Biochemist: The target is an ABM domain-containing protein from Pseudomonadota: MRGLRPTPHIKEGDMSAVDLIVVLQASEGRSEQLRDTLEALREASLQEPGCLDYRIAQGHLSANHFFLLERWTDAEALFQHEHTPHFLEGVARVQACCKSIDIQPVTWLPE

The starting nanobody, numbered sequentially like the target: QVQLQESGGGLVQPGGSLRLSCAASGTKLPIFYMGWYRQAPGKERELVASITYSGSARYAESVEGRFTISRDNVKNTLYLQMNSLKPEDTAMYYCRDEISGSWGQGTQVTVSS

Predicted starting complex, target first:
């Protein structure tokens, strides 16, 4: 990151919230470690001005399944999040605990 | 451990283009943060461009406007499109997983008449 310049990525219409659904499957015997890591990520992420929501769910059918719902004010907010120490340290720990991670940008349908 | 393999280097004339690829293997997990580095003979390795999983990119000033970093998260592959190449871009180019610190073995880019 030293010596790099951000690319302008804000356009007309890019000011809308960014929503993510993340599905994580813990490796065998790693569910508690994953839970603890996700809780630490949530605590730190909620302190970011651009974090609108960060919720964690654990699956009923399999305790090693976790679901993360994230909402960021815009693409710039997510960019800043991806460069925080808690993100960089947290994703390294998540990678160590998981056998699968699926990250889905989404649009929430109207109620 | 993630393993990284660069390809696409070669000899090209000034003003030409090359597209580098970096294929990641040894993991089915997302690689959250990746970069391209280069090292010319006698110089230190320098960061050229980086990209997050979401696709947000940063560039060294010397390559901005000429190089484009991109990634295909389905194929787990990182790309560097290099246009308007100059002799000063001659270097060994490496991809890196910025989270694990893993490096590829490099691919040579040579820009000369």
């Amino acid at each position: 990151m030293r010596g790099l310049r951000p690319t302008p990525h804000i356009k007309e219409g890019d000011m809308s919230a960014v929503d993510l659904i993340v599905v994580l499957q813990a490796s065998e015997g790693r569910s508690e470690q994953l839970r603890d890591t996700l809780e630490a990520l949530r605590e730190a992420s909620l302190q970011e001005p651009g974090c609108l929501d960060y919720r964690i769910a654990q699956g009923h059918l399999s305790a090693n399944h976790f679901f993360l719902l994230e909402r960021w004010t815009d693409a710039e907010a997510l960019f800043q999040h991806e460069h925080t120490p808690h993100f960089l340290e947290g994703v390294a720990r998540v990678q160590a605990c998981c056998k699968s991670i699926d990250i889905q940008p989404v649009t929430w349908l109207p109620e | 451990q993630v393993q990284l393999q660069e390809s696409g280097g070669g000899l090209v004339q000034p003003g030409g283009s090359l597209r580098l690829s970096c294929a990641a293997s040894g993991t089915k997990l997302p690689i959250f943060y990746m970069g391209w580095y280069r090292q010319a003979p006698g110089k230190e390795r320098e960061l050229v461009a980086s990209i997050t999983y979401s696709g947000s990119a940063r560039y060294a000033e010397s390559v901005e406007g000429r190089f484009t970093i991109s990634r295909d998260n389905v194929k787990n592959t990182l790309y560097l499109q290099m246009n308007s190449l100059k002799p000063e871009d001659t270097a060994m180019y490496y991809c890196r997983d910025e989270i694990s610190g893993s490096w590829g073995q490099g691919t040579q880019v040579t820009v000369s008449s």

All structures and binding outcomes here are computed predictions, not measurements.

What does L29I+F32L+I99Q do to the nanobody?

Structural biologist: It ranks far worse, with no reliable pose. Originally, binder Leu29 and Phe32 share target Ile101, while binder Ile99 meets target Leu88, Val91 and Ala92. Reshaping these hydrophobic contacts and making one polar may be too disruptive.

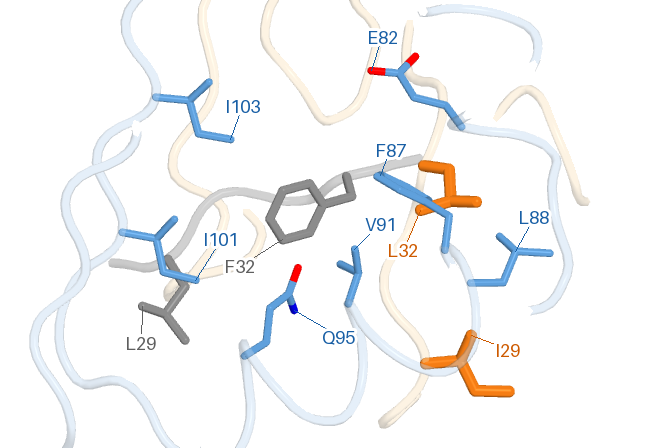
F32L and L29I near target Phe87, Val91 and Ile101, with old side chains gray, new ones orange and target residues blue, as in every close-up. Dashes in these pictures mark polar contacts in a single prediction; some don't hold up in repeat predictions, and the text doesn't count them.

Biochemist: And K28D+P30L+F32P, all in CDR1?

Structural biologist: Predicted affinity falls steeply, and the placement is uncertain. Binder Pro30 had a backbone hydrogen bond to target Gln95, and Phe32 covered target Phe87 and Val91. Relocating the proline could reshape the loop.

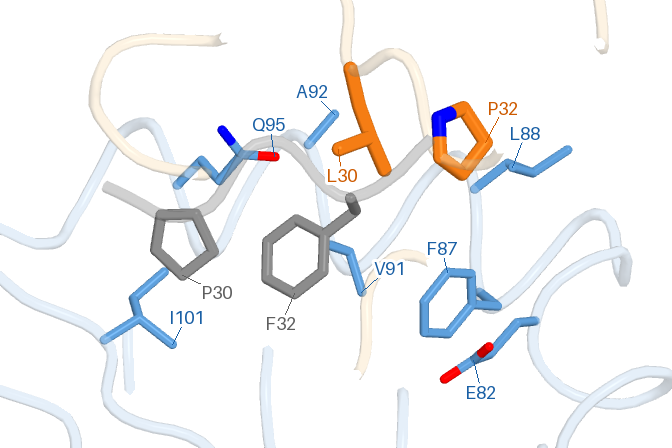
F32P and P30L beside target Phe87, Val91 and Gln95.

Biochemist: What about P30L+I31L+S54V?

Structural biologist: The calculation strongly disfavors it and finds no dependable pose. Valine lacks the hydroxyl that binder Ser54, in CDR2, offers target Glu82, though the CDR1 mutations could also matter.

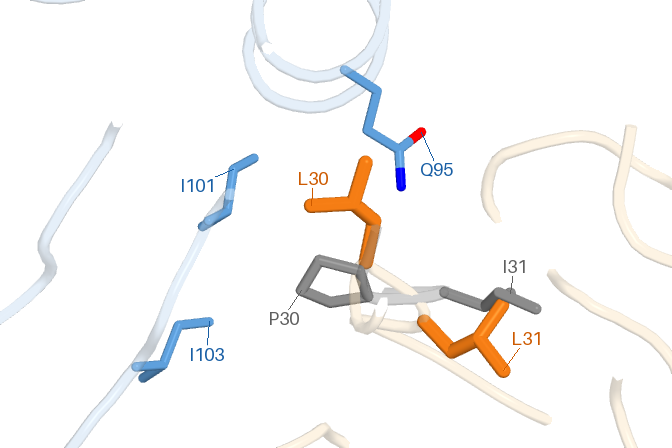
P30L and I31L near target Gln95, Ile101 and Ile103.

Biochemist: How does P30Q+Y53H fare?

Structural biologist: It scores below the start. Binder His53 adds a hydrogen bond to target Glu82, but Gln30 only grazes target Gln95 and Ile101. Polar glutamine may suit that largely hydrophobic patch less than proline.

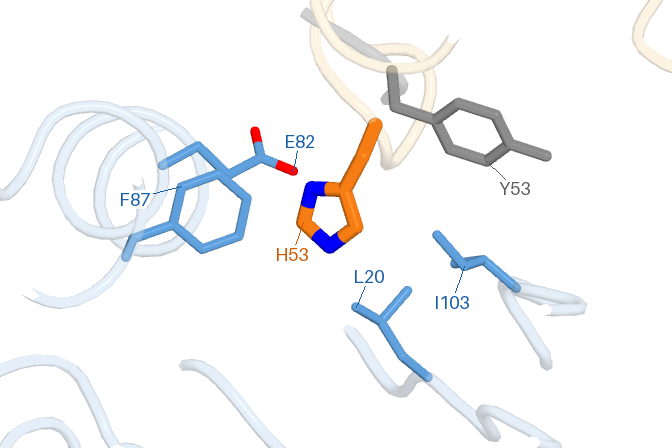
Y53H among target Glu82, Phe87 and Ile103.

Biochemist: And L29K+Y53L?

Structural biologist: It ranks far worse, without a trustworthy pose. Binder Leu29 lay against target Cys98 and Ile101, where a charge may be unwelcome, but the change to Tyr53, which touched target Ile103, confounds that reading.

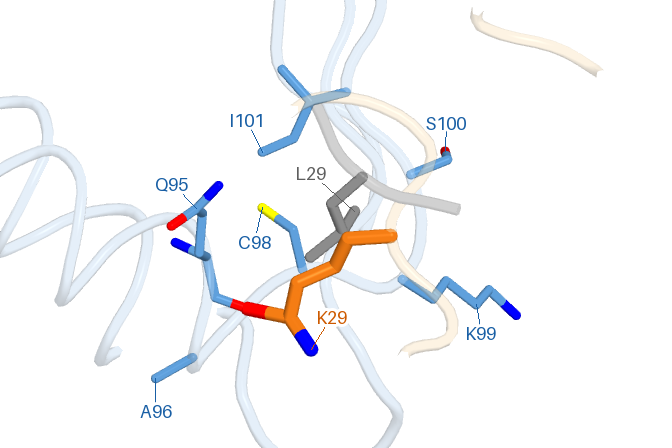
L29K beside target Gln95, Cys98 and Ile101.

Biochemist: What happens with Y33F+Y59H+I99G?

Structural biologist: Predicted affinity falls. Binder His59 gains hydrogen bonds to target Arg5 and Thr7, but Phe33 cannot keep tyrosine's bond to target His83, and Gly99 gives up isoleucine's packing in CDR3. The losses apparently outweigh the gains.

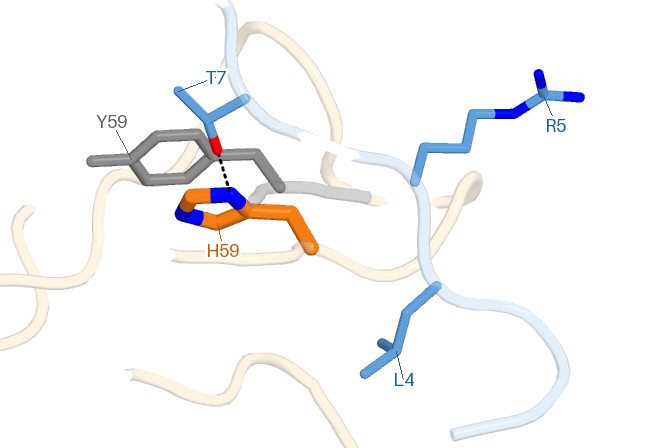
Y59H near target Leu4, Arg5 and Thr7.

Biochemist: What about F32Y+S54A?

Structural biologist: A much weaker binder is expected, and no convincing pose emerges. The variant adds a hydroxyl near hydrophobic target Phe87 and Val91 and removes one beside target Glu82. Either could be costly.

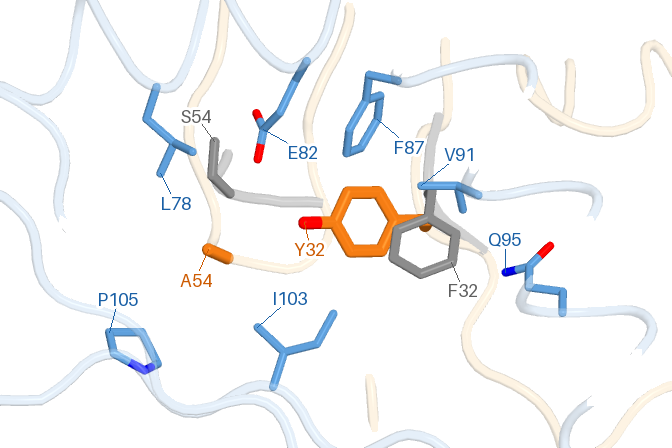
F32Y and S54A near target Glu82, Phe87 and Val91.

Biochemist: And S50G+Y53L, in CDR2?

Structural biologist: It ranks worse. Binder Leu53 keeps tyrosine's contact with target Ile103, and Gly50 contributes little. The cost may lie in CDR1, where Pro30 loses its bond to target Gln95 and Phe32 leaves target Phe87 and Ile103.

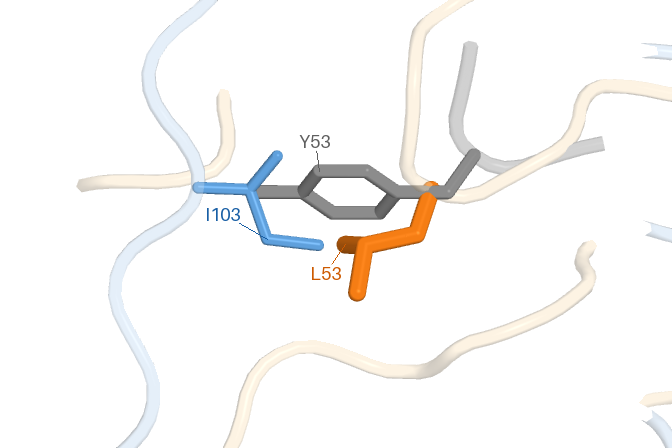
Y53L beside target Ile103.

Biochemist: How about L29K+P30L?

Structural biologist: It scores far below the start, with an unreliable pose. Both original residues rested on target Ile101, so changing them together may dislodge CDR1.

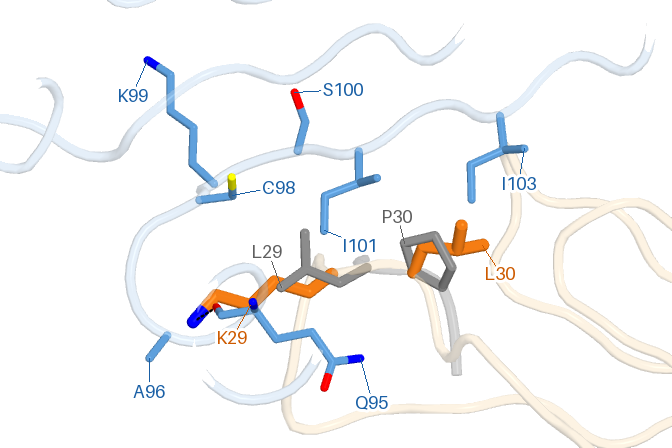
L29K and P30L near target Gln95, Cys98 and Ile101.

Biochemist: What does S56T+Y59V+I99L give?

Structural biologist: The calculation disfavors it. Binder Thr56 loses serine's contact with target Phe79, and Val59 stays off the target. Leu99 retains only target Val91 from isoleucine's contacts, suggesting that shape matters alongside hydrophobicity.

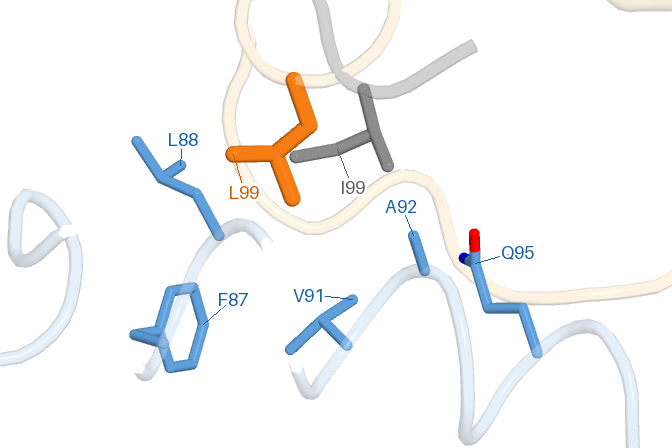
I99L facing target Leu88, Val91 and Ala92.

Biochemist: And I31H+F32M+I99V?

Structural biologist: It ranks worse, so the start remains the working design. Losing the ring at binder position 32 and shortening 99 may loosen packing around target Val91, but the pose is too uncertain to tell.

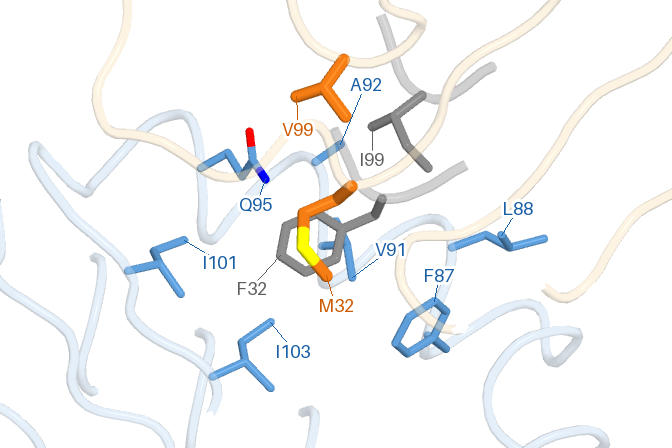
F32M and I99V near target Phe87, Leu88 and Val91.

Biochemist: What about P30L+Y53L+A57T?

Structural biologist: Predicted affinity rises, making this the working design. The pose shifts: binder Leu30 lies along target Gln95, Cys98, Lys99 and Ile101 as Leu29 withdraws. Binder Ile31 now packs on target Val91 and Ile101 and forms a backbone hydrogen bond to Gln95. Binder Leu53 adds target Phe87, while Thr57 only brushes target Phe79. Both leucines appeared in poorer variants, so the benefit seems to depend on the combination.

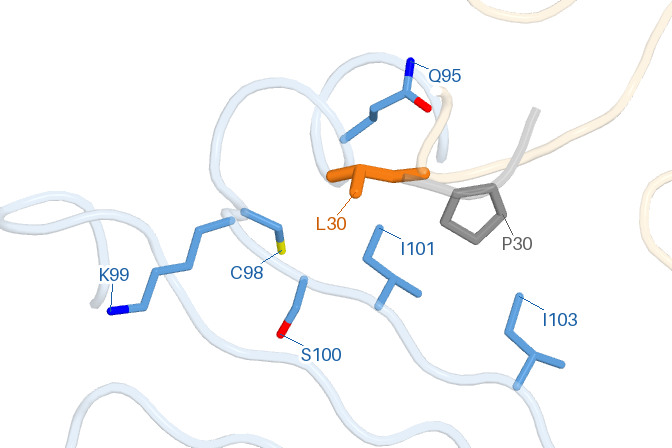
P30L against target Gln95, Cys98, Lys99 and Ile101.

Biochemist: From there, what does L30F+R58K do?

Structural biologist: It scores below the working design. Binder Lys58 meets target Phe79 as arginine did. Phe30 trades target Cys98 for Ser100, and binder Ile31 loses its bond to target Gln95, perhaps because the ring displaces the loop.

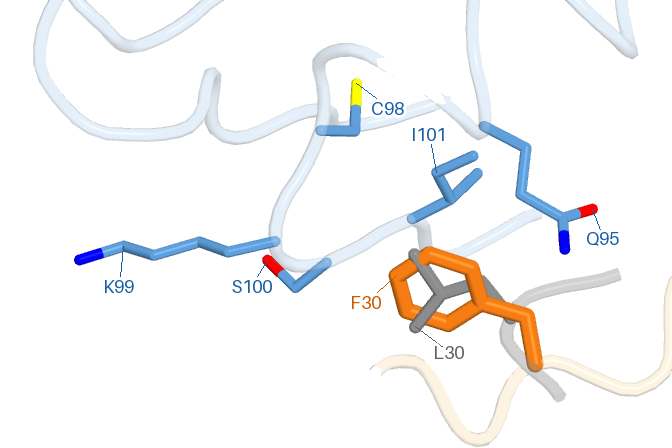
L30F beside target Gln95, Cys98 and Ile101.

Biochemist: And K28D+L29K?

Structural biologist: It is strongly disfavored by the calculation. Neither position had steady contacts. Binder Lys29 now bonds to the backbone of target Gln95, but Leu30 loses target Gln95, Cys98 and Lys99. The new bond seems a poor exchange for that packing.

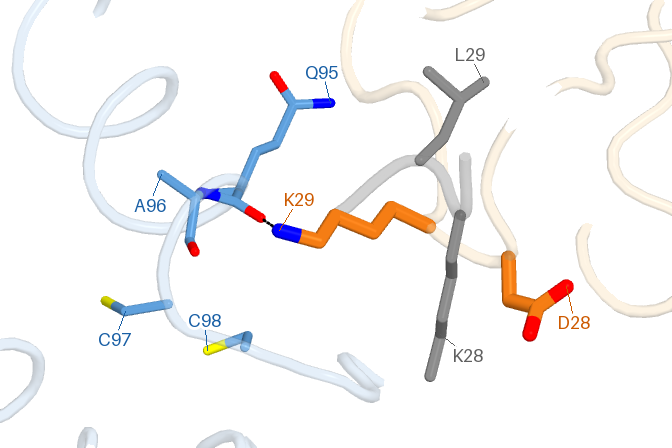
L29K and K28D near target Gln95 and Cys98, with the old binder laid onto the new pose.

Biochemist: How does L29K+Y33E fare?

Structural biologist: Predicted affinity drops sharply, and the pose moves. Binder Lys29 makes no steady contact. Glu33 still bonds to target His83, but loses tyrosine's packing on target Glu82, Phe87 and Leu88 and its bond to the Glu82 backbone. A carboxylate probably suits that partly hydrophobic, partly acidic site poorly.

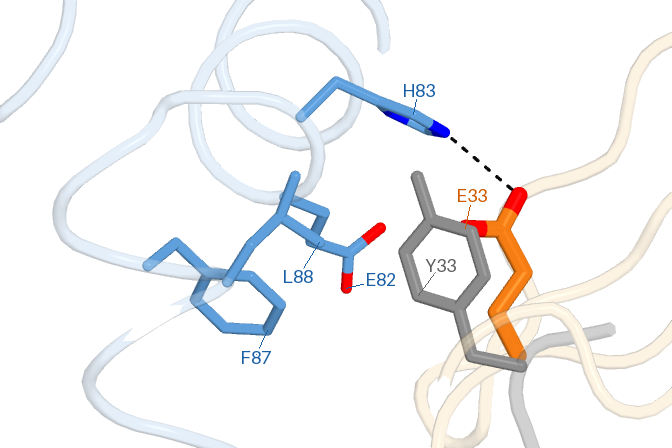
Y33E among target Glu82, His83, Phe87 and Leu88.

Biochemist: What about Y33W+T52S+R58Y?

Structural biologist: It ranks far worse and cannot be placed with confidence. Tryptophan may crowd the site of binder Tyr33, but the variant also alters Thr52, which bonded to target Glu82, and Arg58, which touched target Phe79.

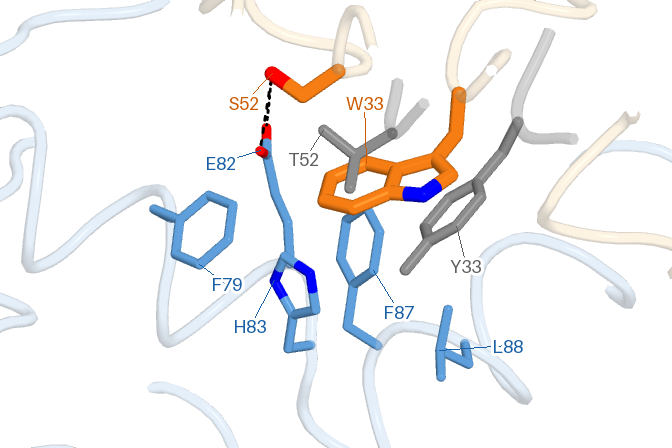
Y33W and T52S near target Glu82, His83 and Phe87.

Biochemist: And I31V+L53P?

Structural biologist: This is expected to be a stronger binder and becomes the working design. Binder Val31 preserves isoleucine's contacts. Pro53 keeps target Phe87 but releases Ile103, and binder Ser54 gains target Leu20. Proline may steady CDR2, though neither mutation is isolated.

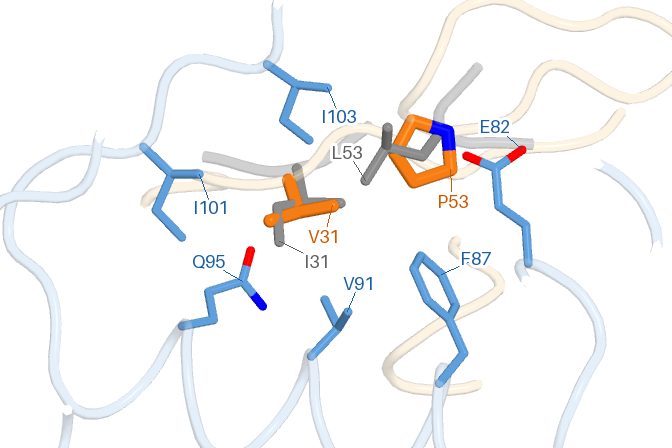
I31V and L53P near target Phe87, Val91, Gln95 and Ile101.

Biochemist: What does Y33D+S56T do?

Structural biologist: It scores below the working design. Binder Asp33 keeps only the bond to target His83, and Thr56 meets target His9. The pose shifts, with binder Leu29 replacing Leu30 at target Gln95 and Cys98. As with glutamate, bonding to His83 seems insufficient without tyrosine's other contacts.

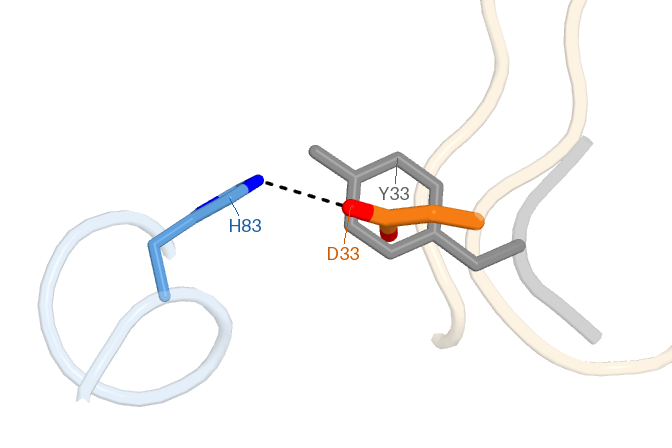
Y33D beside target His83, with the old binder laid onto the new pose.

Biochemist: Which design is best overall?

Structural biologist: The one carrying P30L+I31V+Y53P+A57T, which ranks far better than the start and has a confidently predicted interface: QVQLQESGGGLVQPGGSLRLSCAASGTKLLVFYMGWYRQAPGKERELVASITPSGSTRYAESVEGRFTISRDNVKNTLYLQMNSLKPEDTAMYYCRDEISGSWGQGTQVTVSS

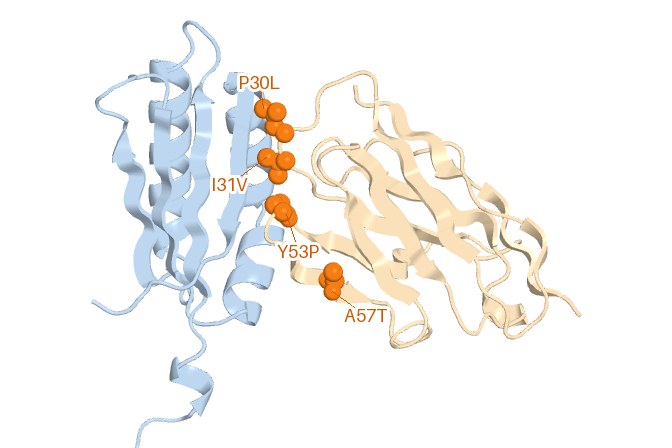
The final complex, with the target pale blue, the binder pale orange and side chains differing from the start as orange spheres.

Biochemist: So what does this target want?

Structural biologist: The predictions favor aliphatic side chains where its helix meets the neighboring strand. Binder Leu30 and Val31 cover target Ile101 and make backbone hydrogen bonds to target Gln95, binder Lys28 bonds to the backbone of target Lys99, and binder Ile99 packs on target Val91 and Ala92.

Around target Glu82, they favor small hydroxyl residues, binder Thr52 and Ser54, with compact Pro53 against target Phe87. Binder Tyr33 combines packing on Phe87 and Leu88 with hydrogen bonds to His83 and the Glu82 backbone, and binder Arg58 rests on target Phe79.

They disfavor variants with lysine at binder position 29, glutamine or phenylalanine at 30, or replacements for Phe32, Tyr33, Ser54 or Ile99, although Leu29 and Phe32 make no steady contact in the best design. Because mutations always came in groups, these preferences are inferences. The recurring pattern is that new hydrogen bonds do not compensate for lost packing.